User: The target is an HTH gntR-type domain-containing protein.

Target sequence: MSFTAKLPSRTNYVDEVYKVLLDAISDGSLAPGTRITQEEVAEQLDVSRSPVIQALRQLKTDGLVQDAPGRGVLIAPLDPQTIGHVYKIRGVLDELAAGLAAERWARIDPELIRKGREISLGDDVRAMIDADMAFHRAVYQASGNPLIEDSSRMHWVHLRRVMGGVIQLHGMRRPIWDEHQAIADAIEAGDVAQARQLALQHTLNASENLLARLGLETAAP

Starting minibinder: MTLQEKLIEAAENGAGNFRKILKAYIKEVREEGKKMSEKDREKYLDEKFTVALRAFFLYNAVSAERL

This is the structural model for those sequences.
Amino acid sequence: MSFTAKLPSRTNYVDEVYKVLLDAISDGSLAPGTRITQEEVAEQLDVSRSPVIQALRQLKTDGLVQDAPGRGVLIAPLDPQTIGHVYKIRGVLDELAAGLAAERWARIDPELIRKGREISLGDDVRAMIDADMAFHRAVYQASGNPLIEDSSRMHWVHLRRVMGGVIQLHGMRRPIWDEHQAIADAIEAGDVAQARQLALQHTLNASENLLARLGLETAAP
Amino acid sequence: MTLQEKLIEAAENGAGNFRKILKAYIKEVREEGKKMSEKDREKYLDEKFTVALRAFFLYNAVSAERL
Repeated sequence: MSFTAKLPSRTNYVDEVYKVLLDAISDGSLAPGTRITQEEVAEQLDVSRSPVIQALRQLKTDGLVQDAPGRGVLIAPLDPQTIGHVYKIRGVLDELAAGLAAERWARIDPELIRKGREISLGDDVRAMIDADMAFHRAVYQASGNPLIEDSSRMHWVHLRRVMGGVIQLHGMRRPIWDEHQAIADAIEAGDVAQARQLALQHTLNASENLLARLGLETAAP
Repeated sequence: MTLQEKLIEAAENGAGNFRKILKAYIKEVREEGKKMSEKDREKYLDEKFTVALRAFFLYNAVSAERL
């Protein structure tokens, strides 16, 4: 036995496979009810089956795919009630993050808001989604509690599937970035109560707009 | 058929070209909105993008029923 055997490359395709599949699920290239198999994914991406199995397991844990009879997995349904539940949880996390950030007199990078406003004037929906996520990630990071960002990750993967529609409605409303600015201002002023209230209301506005346009009632807080 | 009617029909049938139609619909609505006053544009876009949002959810619901 040779102890001089070389270790394989440290390339980790699990994260790359997960991201490719998440993007396809989020933009609808893989519609609900579509069956995909590990063999098909491995062949299409030109990778071994091991990282595909792991990525599909993570997608299943995140609720984006589900078990199917036979081989493979099915892309999970897009359910408005699940989205409503996600917004409620996100509202509490966003509220907590903004309050903690305000306790620390954190500074939110003003470039995030400037770029977000500029992007909101255009037609690039993906850039709009990325800008919105970047702002909220900055608030989570400013909270000083890294578990908030970690806890929020799975909720944001579900929101990406609907944000294309939601953000466009709010994209015609310059007020979305005014709300982001108000949250940032409250944080930088150390105004804990206002930062919490503005962050919660911002998320509730998004949820209420989505549900109302779908003809659904918003659950009481 | 108007593009709005094509969008709704594609959603109802779970058609494979739904996203292409949706993208074209959104583009048409934005181009028409640019011709309006700021006040009229907001109302117009709100109404038309609500159609797109509802069609999107209908498409996903119809697609999921294939399970």

Expert: All structures and binding changes here are computed, reflecting how a model judges each variant's interface rather than any measurement.

User: What does Ser63Ile do in the binder's third helix?

Expert: Ser63 only grazes the target's Ala31, Pro32 and Gly33. With isoleucine, the modelled interaction gets much stronger, and this variant becomes the baseline. Ile63 rests against the target's Pro32 and Pro77, whose nonpolar rings probably suit a branched hydrocarbon better than a small hydroxyl group.

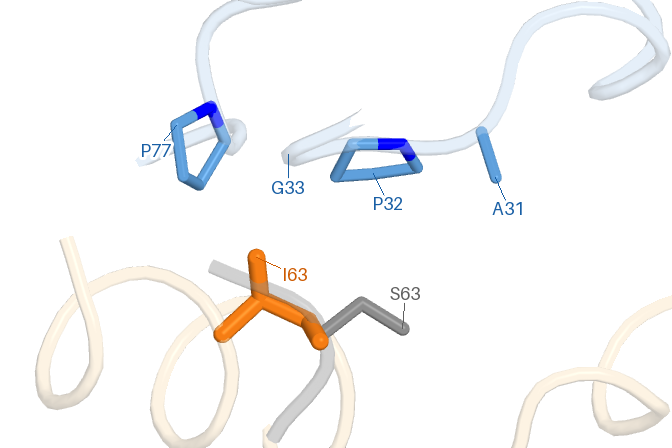
Ser63Ile, with the old side chain gray, the new one orange, and target residues Ala31, Pro32, Gly33 and Pro77 blue. Here and below, any dashes link polar atoms that lie close in one sampled model; some don't hold up in repeat predictions, and the text doesn't count them.

User: What about Asp46Thr with Phe56Ile?

Expert: Asp46 forms a salt bridge and a backbone hydrogen bond with target Arg213, while Phe56 lies against target Leu78, Val162 and Val166. Computed binding drops sharply. No reliable bound arrangement emerges, so the cause could be the lost charge, the lost ring or both.

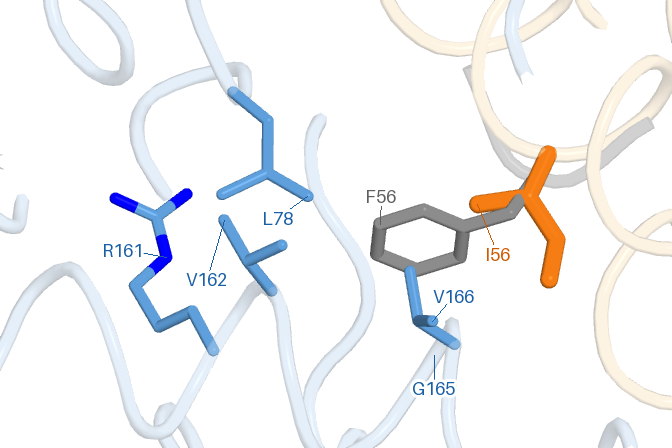
Phe56Ile beside target Leu78, Val162 and Val166.

User: And Arg19Thr with Arg54Met?

Expert: Arg19, in the second helix, makes a salt bridge and hydrogen bond with target Asp27 and touches Gly28. Arg54 hydrogen-bonds to the backbone of target Arg213. The variant ranks about level, so the baseline stays. Thr19 bonds to Gly28's backbone instead, and Met54 hardly reaches the target, suggesting neither arginine is essential.

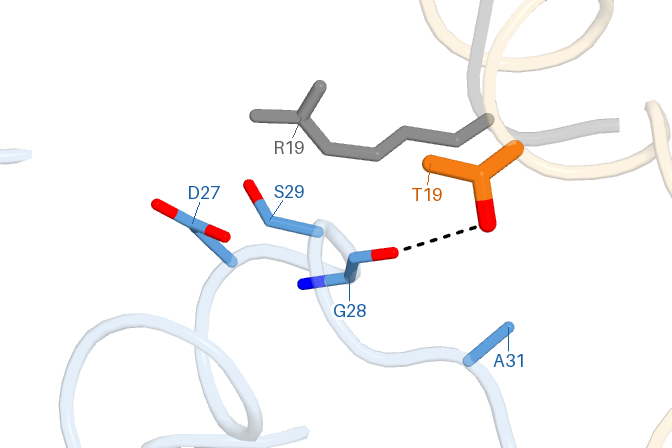
Arg19Thr near target Asp27 and Gly28.

User: How do Arg30Ile and Phe49Leu fare together?

Expert: Arg30, in the second helix, bonds to the target's Gly122 backbone and touches its Asp123 and Leu169. Phe49, in the third, meets target Leu169 and His170. The pair is predicted to impair binding severely. The binder cannot be placed with confidence, and neither change can be blamed individually.

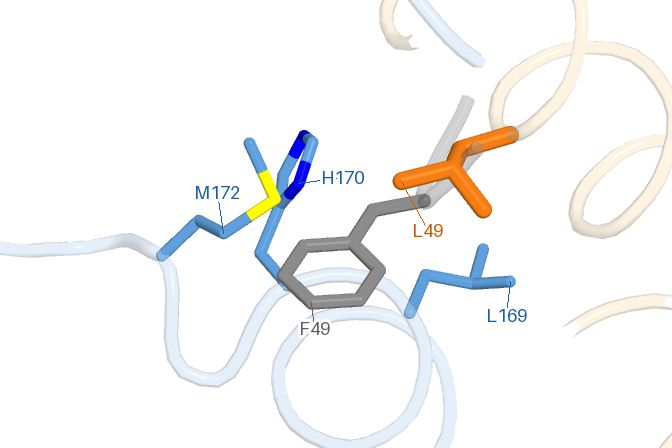
Phe49Leu with target Leu169, His170 and Met172.

User: What happens with Asn60Leu?

Expert: Asn60, in the third helix, sits against target Pro77 and Leu78 and hydrogen-bonds to the latter's backbone. This variant ranks far lower. There is no dependable structure to inspect, but leucine is similar in size and its side chain cannot make that bond, so the amide probably matters.

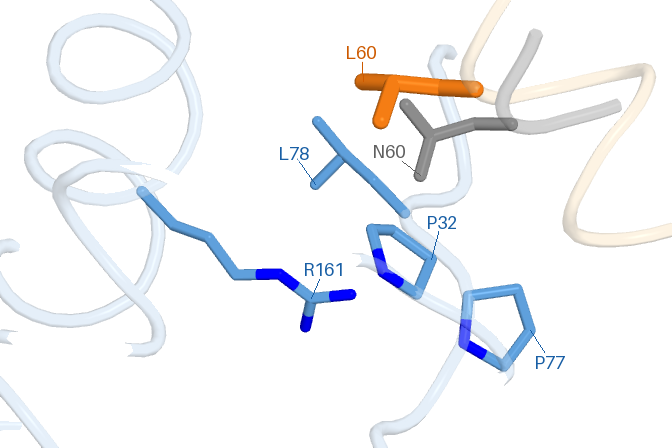
Asn60Leu next to target Pro77 and Leu78.

User: What does Phe56Tyr do?

Expert: Phe56 contacts the target's nonpolar Leu78, Val162 and Val166. Adding a hydroxyl weakens the modelled interaction. Tyr56 keeps Leu78 but trades both valines for target Gly165, perhaps because a polar tip fits this greasy patch poorly.

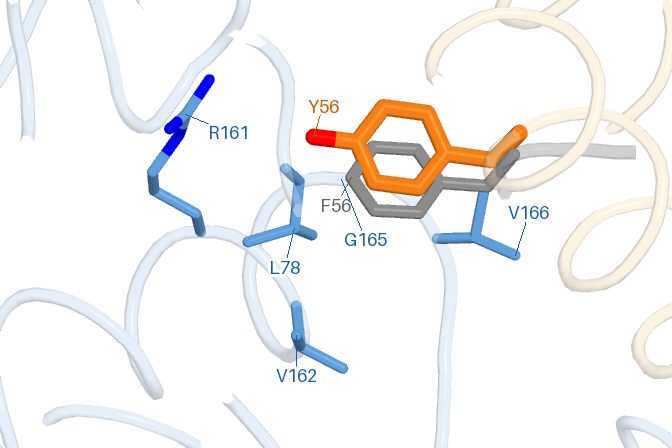
Phe56Tyr among target Leu78, Val162, Gly165 and Val166.

User: And Thr50Tyr, in the same helix?

Expert: Thr50 both touches and hydrogen-bonds to target Arg213. Computed binding goes down. Tyr50 still leans on that arginine, but the hydrogen bond disappears, as does binder Leu53's contact with it. The short threonine seems to put its hydroxyl at a more useful distance.

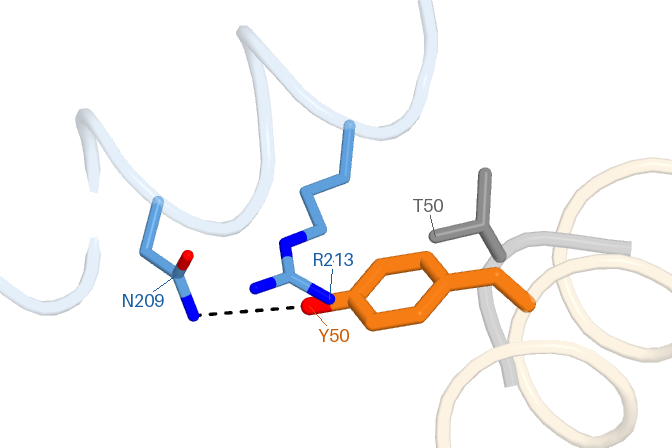
Thr50Tyr alongside target Asn209 and Arg213.

User: How does Ile63Tyr compare?

Expert: Ile63 rests on target Pro32 and Pro77. Tyrosine ranks far below it. The prediction gives no trustworthy placement, though a long aromatic side chain may be too bulky for a spot that suits isoleucine.

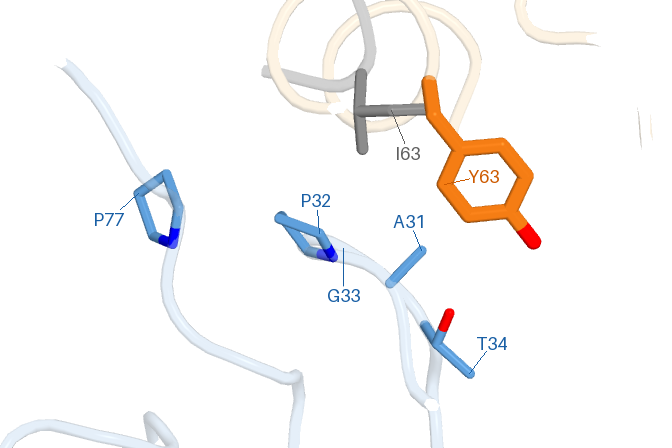
Ile63Tyr near target Pro32, Gly33 and Pro77.

User: What about Arg19Phe?

Expert: Arg19 pairs with the charge of target Asp27, bonds to its backbone and touches Gly28. The change is predicted to improve binding and joins the baseline. Phe19 gives up those polar links and lies across target Gly28, Ala31 and Pro32. Covering this loop of small, uncharged residues appears to be worth more than the salt bridge.

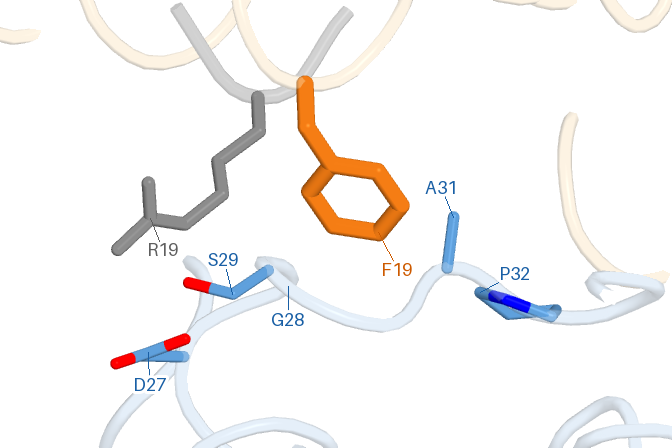
Arg19Phe beside target Asp27, Gly28, Ala31 and Pro32.

User: What comes of Asp46Glu with Asn60Lys?

Expert: Asp46 has its salt bridge to target Arg213, and Asn60 touches target Pro77 and bonds to the Leu78 backbone. The modelled interaction becomes much weaker, leaving no convincing bound structure. Losing the amide would fit the Asn60Leu result, but the longer acid at position 46 may also contribute.

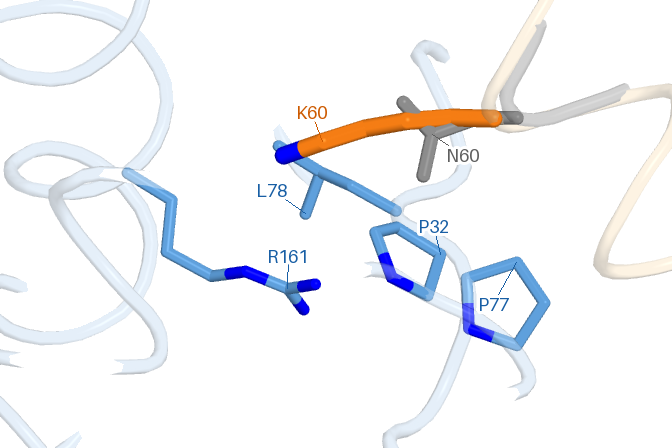
Asn60Lys, overlaid on the baseline's pose, with target Pro32, Pro77, Leu78 and Arg161.

User: And Asn60Gln alone?

Expert: Asn60 again starts out against target Pro77 and Leu78. Computed binding is essentially unchanged, and the baseline keeps asparagine. Gln60 preserves both the contact with Leu78 and the bond to its backbone, supporting the idea that the amide matters more than its exact reach.

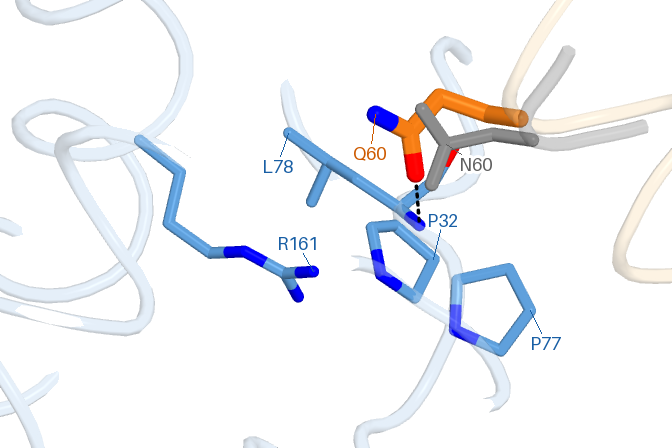
Asn60Gln next to target Pro77 and Leu78.

User: What does Ala52Lys do?

Expert: Ala52, in the third helix, just brushes target Val166. The lysine variant ranks lower. Lys52 only skims target Gly164, Gly165 and Gln168, while binder Leu53 loses target Arg213 and binder Phe56 loses Val166. The long, charged chain may unsettle its neighbours while adding little itself.

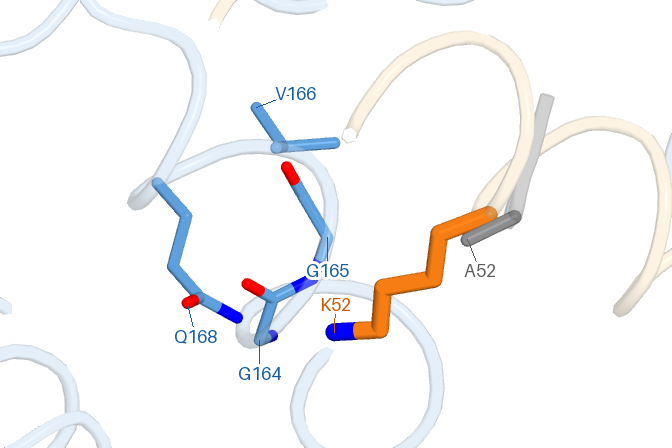
Ala52Lys by target Gly164, Gly165, Val166 and Gln168.

User: How about Phe49Glu with Arg54Gln?

Expert: In the current baseline, Phe49 touches target Gln168, and Arg54 bonds to the target's Arg213 backbone and contacts its Leu214. Computed binding goes up, so both changes are carried forward. Glu49 forms salt bridges with target Arg173 and Arg213, bonds to the target's His170 backbone and touches its Leu169. Gln54 retains the bond to Arg213. An acid between two arginines is a plausible explanation, although neither change is tested alone.

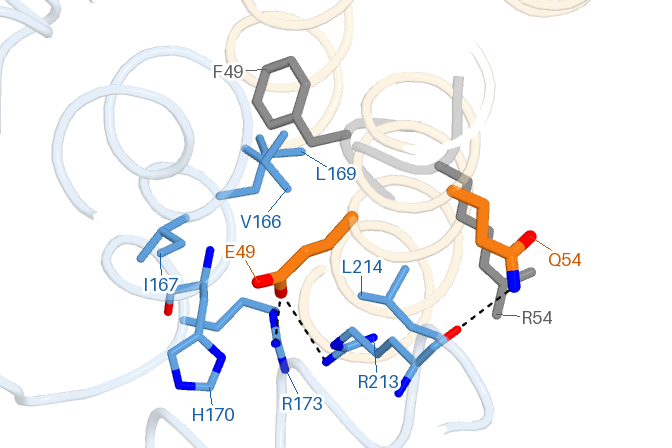
Phe49Glu and Arg54Gln with target Leu169, His170, Arg173, Arg213 and Leu214.

User: What happens with Glu42Gly?

Expert: Glu42, early in the third helix, scarcely reaches target Arg173. The modelled interaction holds steady, and the change is not kept. Gly42 is just as marginal a contact, which suggests this glutamate contributes little.

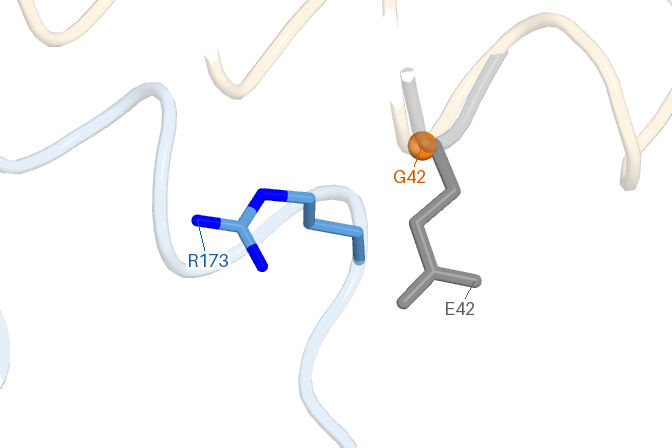
Glu42Gly near target Arg173.

User: And Glu42Tyr with Phe56Trp?

Expert: Glu42 sits at the fringe of target Arg173, while Phe56 now meets target Leu78, Arg161 and Val162. Together the changes are predicted to impair binding. Tyr42 settles against Arg173, and Trp56 keeps Leu78 but exchanges Arg161 and Val162 for target Pro32. A poorer fit for the larger ring would echo Phe56Tyr, though Tyr42 could share the responsibility.

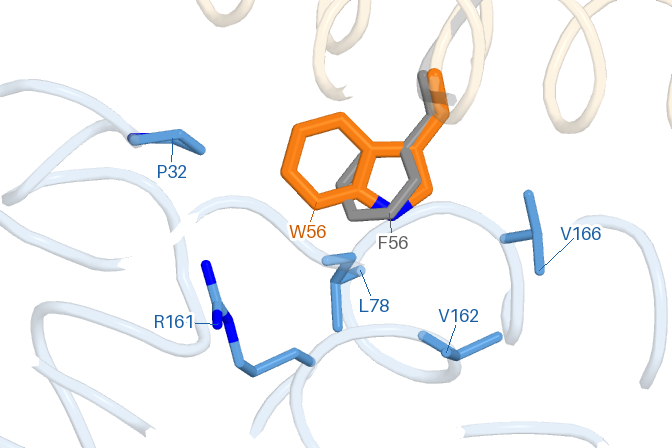
Phe56Trp among target Pro32, Leu78, Arg161 and Val162.

User: Which design ranks highest overall?

Expert: The baseline carrying Ser63Ile, Arg19Phe, Phe49Glu and Arg54Gln, which ranks far above the start and has a confidently predicted interface.

Its sequence: MTLQEKLIEAAENGAGNFFKILKAYIKEVREEGKKMSEKDREKYLDEKETVALQAFFLYNAVIAERL

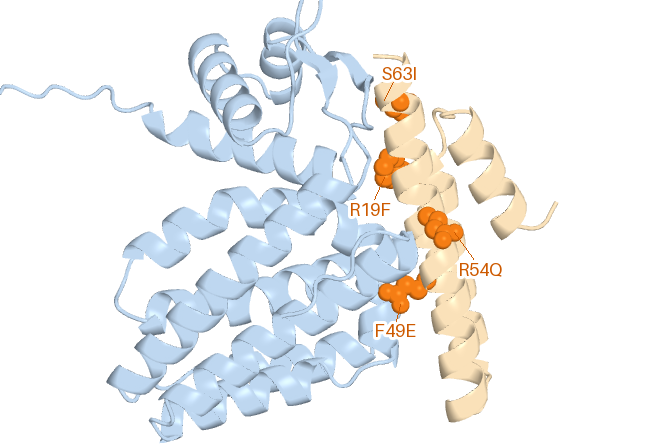
The whole final complex, with the target pale blue, the binder pale orange and side chains that differ from the start as orange spheres.

User: What does this target want from a binder?

Expert: The predictions favor well-fitted nonpolar side chains over the target's Pro32, Pro77 and Leu78 region: phenylalanine at binder position 19, isoleucine at 63 and phenylalanine at 56. Binder Leu53 and Phe57 extend this packing toward target Leu210 and Leu214, though neither is varied. Amid these contacts, binder position 60 does best with an amide, asparagine or glutamine, that can bond to the Leu78 backbone.

Around target Arg173 and Arg213, the predictions favor acidic and small polar partners, namely binder Asp46, Glu49 and Thr50, while binder Arg30 complements target Asp123. The evidence for positions 30, 46 and 49 is less certain because it comes from paired changes. Binder positions 42 and 54 appear more tolerant.

The single changes to avoid, by these predictions, are tyrosine at binder positions 50, 56 or 63, lysine at 52, and leucine in place of the amide at 60.